The target was a DUF4065 domain-containing protein.

Target sequence: MKRVNYEDLVLDLYILRNLNTGGGRKKIAKILFLLEEELLQKNSVGPYYVMKKYPMGPYNNAIKRQLENLSFNGYIKHSNRYWSTSTTEGFIYEIEDLFQEFSWLFNTIDDLIENFGEMNGDDIATYIYSLSSIGSAHKPFDFYEDYEEIINPKKIKNPKQQFLLDDDWYDTLDILLNPKKFLAIKKSLKDCKVGNFTISEESLF

Starting minibinder: MTREDLLKELKEVRKRYKEQSKSEYSKEINKLFDEAEKKIKTAEEKYFPIVRIFIFHLGLVLSDEELLIEMLKALIEAI

Predicted complex (target, then binder):
Amino acid sequence: MKRVNYEDLVLDLYILRNLNTGGGRKKIAKILFLLEEELLQKNSVGPYYVMKKYPMGPYNNAIKRQLENLSFNGYIKHSNRYWSTSTTEGFIYEIEDLFQEFSWLFNTIDDLIENFGEMNGDDIATYIYSLSSIGSAHKPFDFYEDYEEIINPKKIKNPKQQFLLDDDWYDTLDILLNPKKFLAIKKSLKDCKVGNFTISEESLF
Amino acid sequence: MTREDLLKELKEVRKRYKEQSKSEYSKEINKLFDEAEKKIKTAEEKYFPIVRIFIFHLGLVLSDEELLIEMLKALIEAI
């Protein structure tokens, strides 16, 4: 059975929730690229998107598909111009311990949002195009061939730091993000009403 | 997290439901939202963490009205 990549999903939701002006598909993709680029220079892995040279900048269609899935499942609300979170507080509060465990990553994201979050996508693209070295081949964006891989996080060997969920976090997120699983577990637990969110079985959250 | 925060979040979810749905289930779902709001207004604070999880899941299931009904009923019963 293929394991869902909750690492990318969590990072997408975190970034979208923390963008003050909302995020378009192109804007979140540029933030994800800047994150992967900064982590690459530290021999580290956060997101797992393979960033390629697209006409509008570093990108992967997998980002579009993930955002569409998040919108279809109600995690975010697609606007005319920008994707935005449709849930203001719930998800982030339930996984606060994850942010502490991977503070090296989430602090990096916070800094990127502080530096680039108020810029429009064209200004971020201009910045990216001005860089003399990006990606694993250490060359400017213009030197890449069309659709050439710029960053492939899966090819980074022996990363210094890696965002990878253990089985306990995976199971916690799987329950939290799948309402039918949540309801099934709720029905099988006889003490759900006893404030059992703080009991050991409920502490999965 | 306060009672007022939870009621605000539930009302935001309810608003999203009303914006998307016109179906035979609408009367039952609005009644269940009314009941959930009433229960939250008087719920002991020890229930607030589980109420928050339920409200989050309500937001995820707005397009599946049968599951939305089941989730609302489970929230009401949990309090």
């Amino acid at each position: 059975m293929k394991r869902v990549n909750y690492e990318d999903l969590v990072l997408d939701l975190y970034i979208l929730r923390n963008l003050n002006t909302g995020g378009g598909r192109k804007k979140i993709a540029k933030i994800l690229f800047l994150l992967e680029e900064e982590l690459l220079q530290k021999n580290s892995v956060g997101p797992y998107y393979v960033m390629k040279k697209y006409p509008m900048g570093p990108y992967n269609n997998a980002i579009k598909r993930q955002l569409e899935n998040l919108s279809f499942n109600g995690y975010i609300k697609h606007s005319n111009r920008y994707w935005s979170t449709s849930t203001t507080e719930g998800f982030i509060y339930e996984i606060e311990d994850l942010f502490q465990e991977f503070s090296w990553l989430f602090n990096t994201i916070d800094d990127l949002i502080e530096n680039f979050g108020e810029m429009n996508g064209d200004d971020i693209a201009t910045y990216i195009y001005s860089l003399s070295s990006i990606g694993s081949a250490h060359k400017p964006f213009d030197f890449y061939e069309d659709y050439e891989e710029i960053i492939n996080p899966k090819k980074i060997k022996n990363p210094k730091q890696q965002f990878l969920l253990d089985d306990d976090w995976y199971d916690t997120l799987d329950i939290l993000l799948n309402p039918k699983k949540f309801l099934a577990i709720k029905k099988s637990l006889k003490d759900c009403k006893v404030g059992n969110f703080t009991i050991s079985e409920e502490s999965l959250f | 997290m306060t009672r007022e925060d939870l009621l605000k979040e539930l009302k935001e979810v309810r608003k999203r439901y009303k914006e998307q749905s016109k179906s035979e289930y609408s009367k039952e779902i609005n009644k269940l939202f009314d009941e959930a709001e009433k229960k939250i207004k008087t719920a002991e604070e020890k229930y607030f963490p589980i109420v928050r999880i339920f409200i989050f899941h309500l937001g995820l299931v707005l397009s599946d009205e049968e599951l939305l009904i089941e989730m609302l009923k489970a929230l009401i019963e949990a309090i």

All structures and outcomes here were computed, and none was confirmed by experiment.

## Candidate 1: R52K/A78E

In the starting design, the first template, binder Arg52 lay against target Tyr93, while Ala78 grazed target Lys186. Set against it, R52K/A78E was indistinguishable in predicted binding and was not kept. Lys52 paired with target Glu94 and Glu78 with Lys186, but surface salt bridges often barely repay the water they displace.

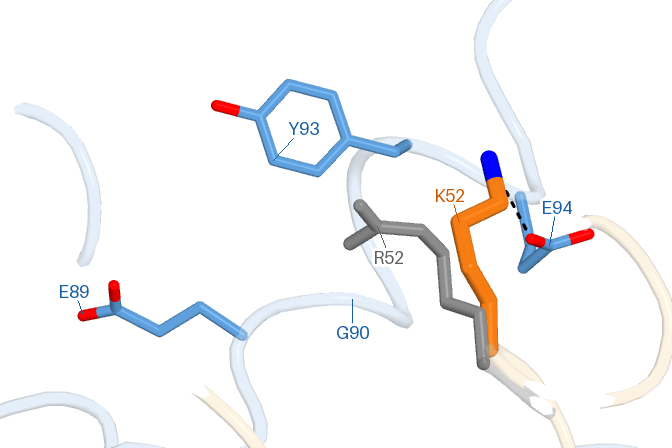
R52K near target Tyr93 and Glu94, with the old side chain gray, the new one orange and target residues blue. In every panel, a dashed line is a polar contact in that particular model; the description keeps to bonds found in a majority of the models.

## Candidate 2: R16N/P49K

Binder Arg16, on helix 1, brushed target Gly74, Ser86 and Thr87, and Pro49, on helix 3, brushed Glu94. Following R16N/P49K, the modelled complex was about equally stable, so the template stayed. Both replacements remained peripheral, and new contacts from binder Glu12 and Ile50 to target Ser86 and Leu204, respectively, brought no evident benefit.

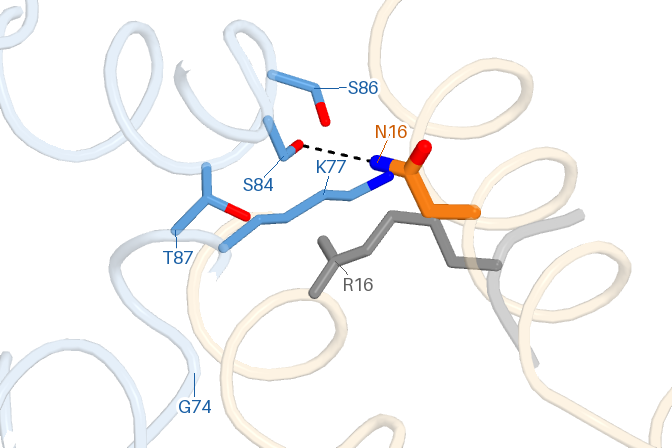
R16N near target Gly74, Lys77, Ser86 and Thr87.

## Candidate 3: E9D/E12D

On binder helix 1, Glu9 just reached target Glu89, and Glu12 had no regular partner. The predicted verdict on E9D/E12D was unchanged binding, and it was set aside. Neither aspartate held a contact, so there was probably little to lose.

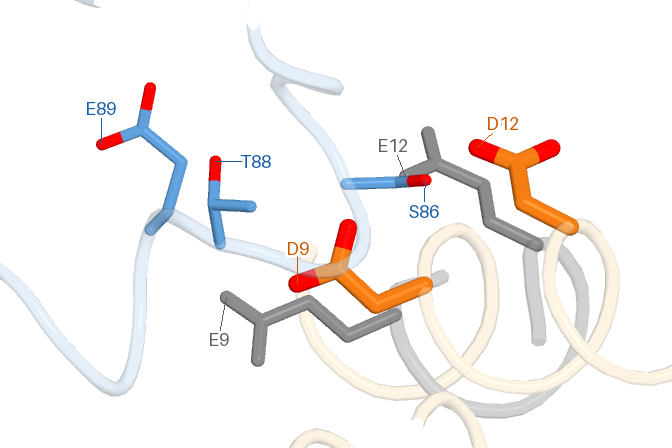
E9D/E12D near target Ser86, Thr88 and Glu89.

## Candidate 4: L60Y/E77K

Binder Leu60 rested on target Tyr75 and Pro179, while Glu77 made no lasting contact. After L60Y/E77K, the computed interface was plausibly less stable, and the pair was dropped. No reliable pose emerged. Tyrosine may have been too bulky, though the charge reversal could also have mattered.

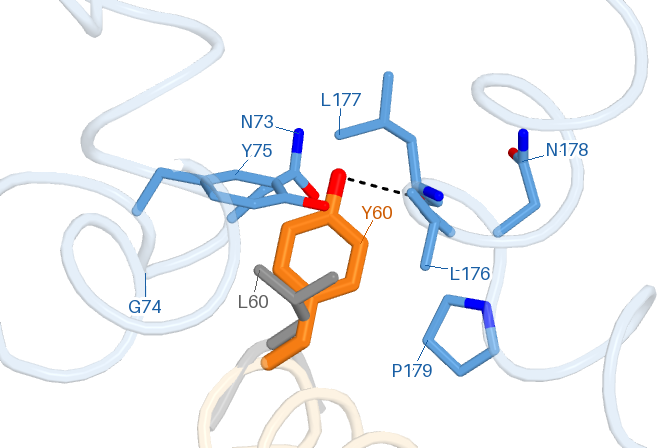
L60Y near target Tyr75 and Pro179.

## Candidate 5: R52E/E70R

These charge reversals replaced binder Arg52, against target Tyr93, and binder Glu70, against target Leu183. R52E/E70R lost to the template on predicted affinity and could not be placed with confidence. Repulsion between Glu52 and target Glu94 was one possible cause, but neither substitution was tested alone.

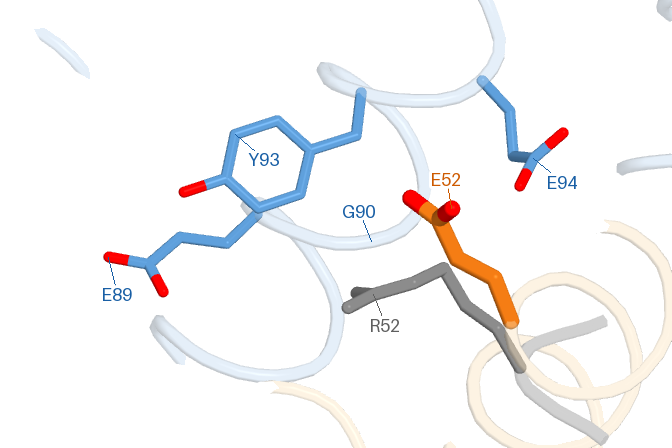
R52E near target Glu89, Tyr93 and Glu94.

## Candidate 6: R16S/M71V

Binder Arg16 sat at the rim, whereas Met71, on helix 4, lay across target Pro179, Phe182 and Leu183. Introducing R16S/M71V brought a decline in expected binding and an uncertain pose, so it was discarded. Since position 16 had tolerated asparagine, I suspected valine, a branched residue poorly suited to helices.

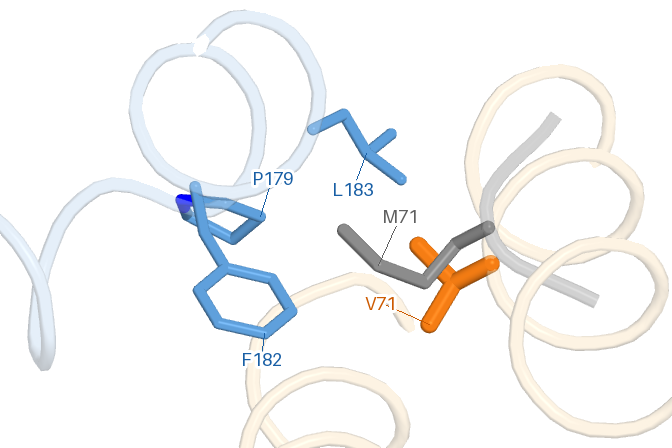
M71V near target Pro179, Phe182 and Leu183.

## Candidate 7: E12D/R16E

Binder Glu12 lacked a steady partner, and Arg16 skimmed target Gly74, Ser86 and Thr87. Compared with the template, E12D/R16E showed much the same predicted binding and was not adopted. Glu16 grazed target Lys77 and Ser86, and binder Phe56 left target Tyr75. Charge at position 16 seemed unimportant.

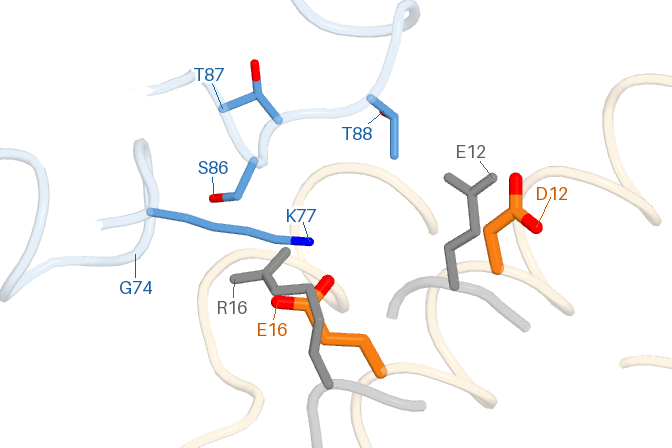
E12D/R16E near target Lys77, Ser86 and Thr87.

## Candidate 8: R52M/F56W

Binder Arg52 touched target Tyr93, and Phe56 nestled among target Tyr75, Thr87, Phe91 and Leu176. With R52M/F56W, the complex was predicted to be about as stable, and the template stood. Met52 met target Glu94, while Trp56 kept the old contacts and added Gly90 and Leu177. This largely hydrophobic site apparently accepted a larger ring without rewarding it.

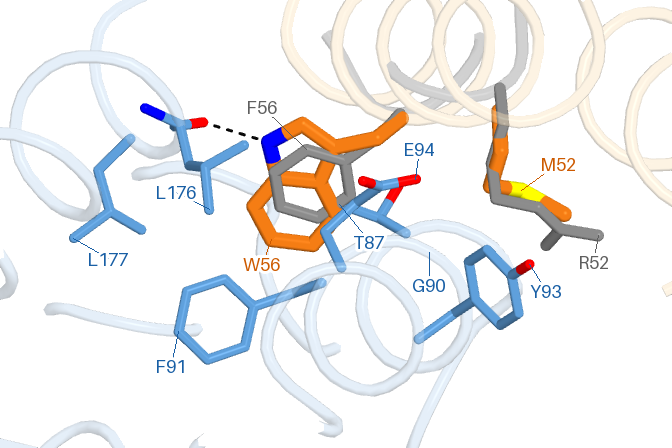
R52M/F56W near target Phe91, Glu94, Leu176 and Leu177.

## Candidate 9: L67Y/E70D

On binder helix 4, Leu67 leaned on target Lys180 and Glu70 on target Leu183. The computed verdict on L67Y/E70D was reduced binding, and it was dropped. Without a trustworthy pose, crowding by tyrosine could not be distinguished from aspartate's shorter reach or weaker helix preference.

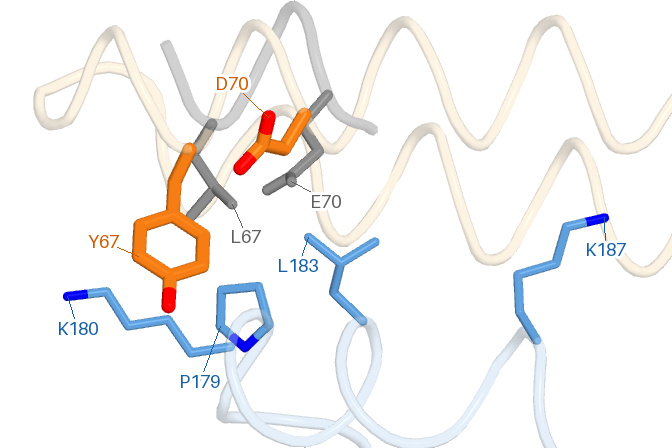
L67Y/E70D near target Lys180 and Leu183.

## Candidate 10: P49L/I53L

Binder Pro49 grazed target Glu94, and Ile53 contacted target Glu94, Phe182 and Phe205. After P49L/I53L, the modelled interface was plausibly as stable as before, leaving the template in place. Leu49 found no partner and Leu53 lost only Phe205, suggesting that contact was dispensable.

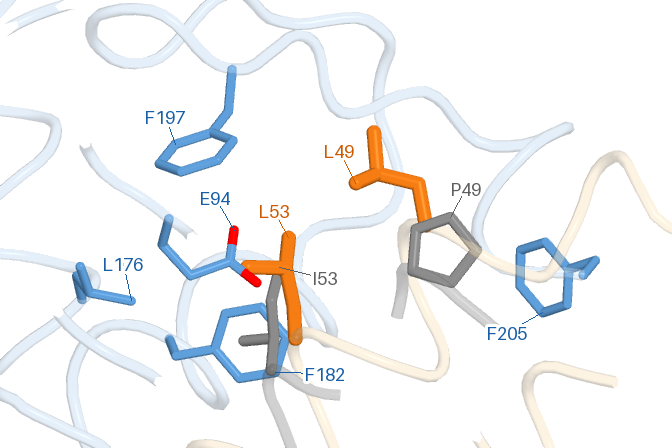
P49L/I53L near target Glu94, Phe182 and Phe205.

## Candidate 11: F54Y/A78E

Binder Phe54 lay against target Phe182 and Lys186, and Ala78 barely reached that lysine. F54Y/A78E won on predicted affinity and became the template. Tyr54 kept the ring's contacts, Glu78 formed a salt bridge with Lys186, and binder Glu77 reached target Lys190. The same Lys186 bridge had brought no gain alongside R52K, so the tyrosine or the combination probably mattered, perhaps because a polar ring suited this charged edge.

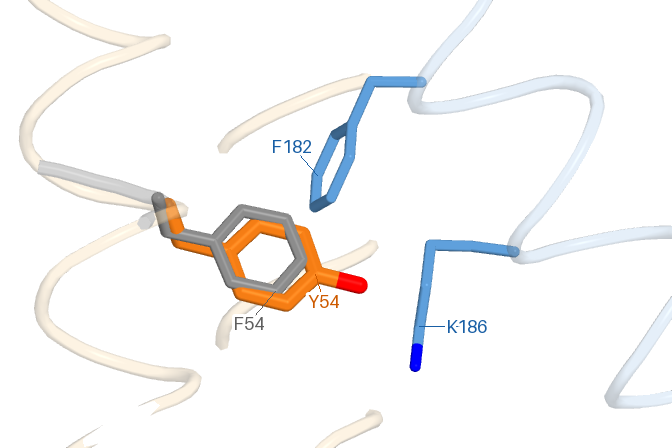
F54Y near target Phe182 and Lys186.

## Candidate 12: K31R/E77D

Binder Lys31, on helix 2, had no stable target contact, while Glu77 now formed a salt bridge with target Lys190. Introducing K31R/E77D gave no real shift in predicted binding, and it was not retained. Neither new residue engaged the target, suggesting that the lost bridge contributed little.

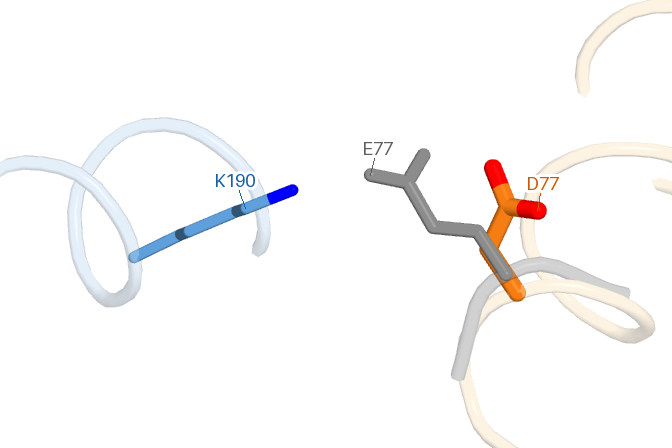
E77D near target Lys190.

## Candidate 13: I50V/M71R

Binder Ile50 and Met71 both touched target Phe182, with the methionine also covering Pro179 and Leu183. Set against the template, I50V/M71R was far inferior in predicted binding and was rejected. The pose was unresolved, but a long, charged arginine would plausibly suit this greasy patch badly, and trimming Ile50 may have added to the cost.

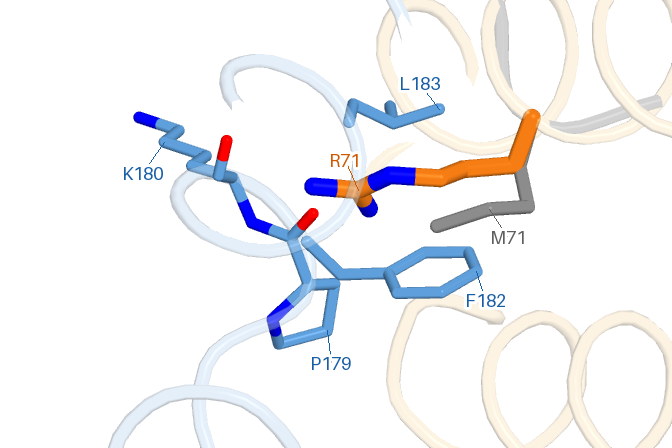
M71R laid onto the earlier design's pose, near target Pro179, Phe182 and Leu183.

## Candidate 14: E9D/R52G

Binder Glu9 had no steady contact here, while Arg52 lay along target Gly90 and Tyr93 and paired with Glu94. Following E9D/R52G, the predicted complex was more stable, and this became the template.

The pose shifted. The Gly52 backbone hydrogen-bonded to target Thr87, Asp9 hydrogen-bonded to target Ser86, and binder Met1 reached Ser86 and Glu89. In exchange, binder Tyr54, Phe56 and His57 lost packing against target Lys186, Phe91 and Leu176, respectively, and binder Lys8 approached the like-charged target Lys77. Since E9D had been neutral alongside E12D, removing the arginine plausibly allowed a closer approach that Asp9 could then exploit.

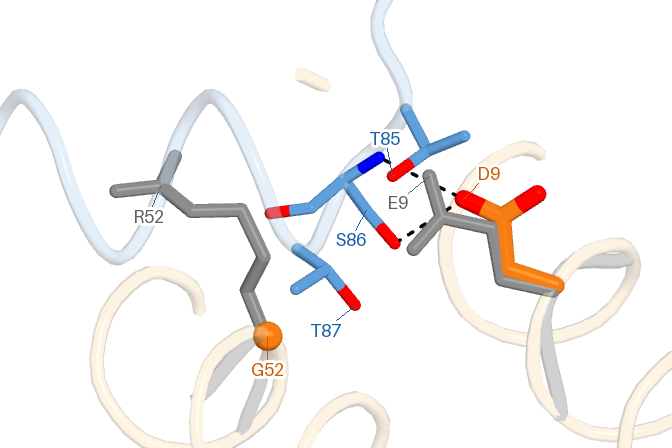
E9D/R52G near target Ser86 and Thr87, with the old binder laid onto the new pose.

## Candidate 15: H57F/M71Q

Binder His57 hydrogen-bonded to the backbone of target Leu176 amid Leu177, Asn178, Pro179 and Phe182, and Met71 still covered target Pro179, Phe182 and Leu183. The verdict on H57F/M71Q was greatly reduced predicted binding, with no dependable pose, and it was discarded. Phenylalanine cannot make that hydrogen bond, and glutamine may have pushed a polar amide onto hydrophobic surface, so either could have been responsible.

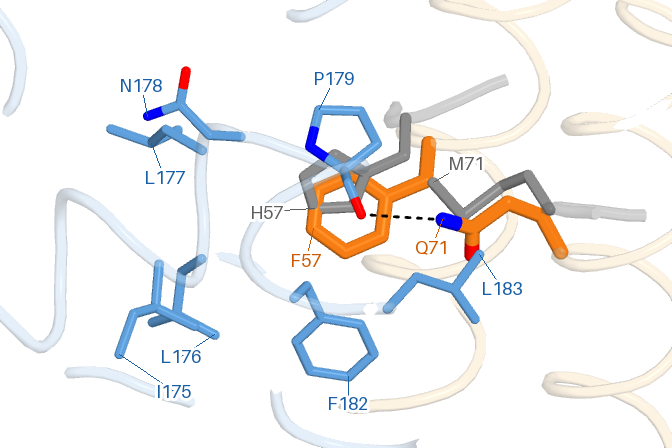
H57F/M71Q near target Leu176, Pro179, Phe182 and Leu183.

## Candidate 16: L60V/E70Q

Binder Leu60 now contacted target Asn73 and Pro179, and Glu70 only skimmed target Leu183. After L60V/E70Q, the computed interface was plausibly just as stable, and the template was unchanged. Val60 kept Pro179 alone, Gln70 stayed marginal, and binder Glu77 lost its packing against target Lys190. A smaller aliphatic residue apparently sufficed at position 60.

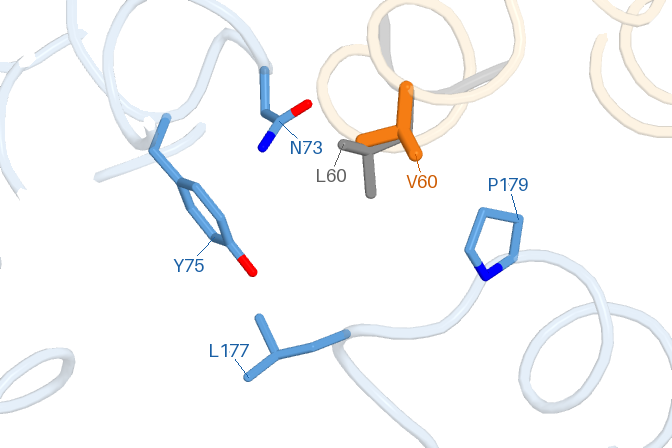
L60V near target Asn73, Tyr75 and Pro179.

## Candidate 17: L60I/M71S

Binder Leu60 sat against target Asn73 and Pro179, and Met71 against target Pro179, Phe182 and Leu183. L60I/M71S won by a wide margin on predicted affinity and was carried forward.

Ile60 engaged target Tyr75 and Pro179, while Ser71 hardly reached Leu183. Binder Met1 and Asp9 settled against target Tyr93 and Thr87, giving up their packing and backbone hydrogen bond, respectively, at Ser86. Target Lys77 traded its proximity to binder Lys8 for a salt bridge with binder Glu12. Isoleucine's shape and serine's small size may together have let the binder reseat, although the contacts did not fully explain so large a gain.

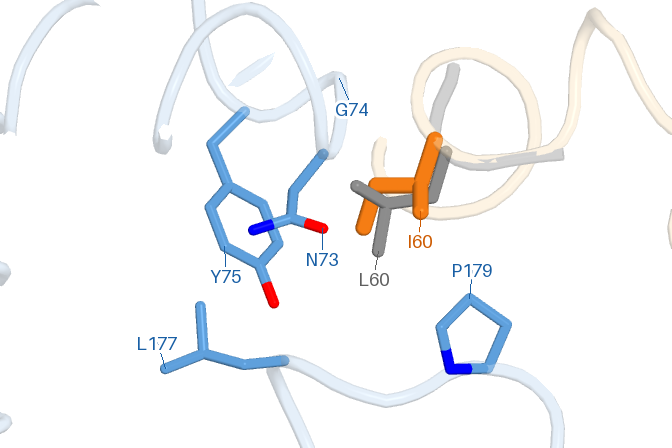
L60I near target Asn73, Tyr75 and Pro179, with the old binder laid onto the new pose.

## The final design and the target's preferences

The best design was candidate 17, carrying E9D/R52G/F54Y/L60I/M71S/A78E. Its interface was confidently modelled, and its predicted binding was far better than at the start.

Final sequence: MTREDLLKDLKEVRKRYKEQSKSEYSKEINKLFDEAEKKIKTAEEKYFPIVGIYIFHLGIVLSDEELLIESLKALIEEI

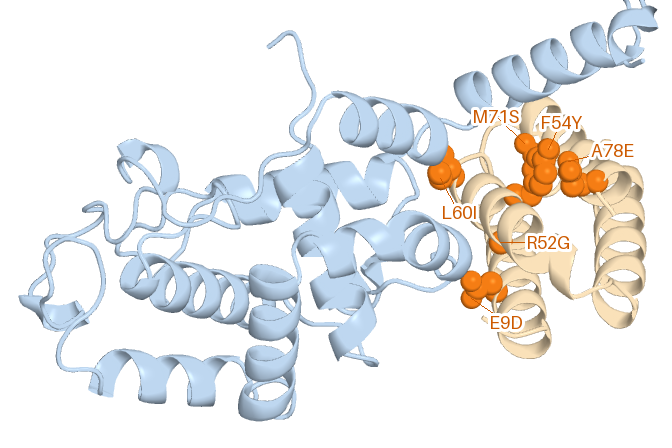
The final complex, with the target pale blue, the binder pale orange and side chains that differ from the start as orange spheres.

The predictions favored an interface built on binder helix 3. Hydrophobic Ile50 and Ile53 and aromatic Tyr54 gathered around target Phe182, an aromatic ring at 56 lay against target Tyr75 and Phe91, and His57 hydrogen-bonded to the target Leu176 backbone. Position 60 suited an aliphatic side chain, joining binder Val61 on target Pro179, with binder Leu67 on neighboring Lys180.

Around that core, the favored combination had small residues at 52 and 71, Asp9 near target Thr87, and glutamates at 12, 77 and 78 facing target Lys77, Lys190 and Lys186, although added salt bridges did not guarantee a gain. With the caution that substitutions always came in pairs, the predictions argued against tyrosine at 60 or 67, phenylalanine at 57, reversing the charges at 52 and 70 together, and valine, glutamine or arginine at 71.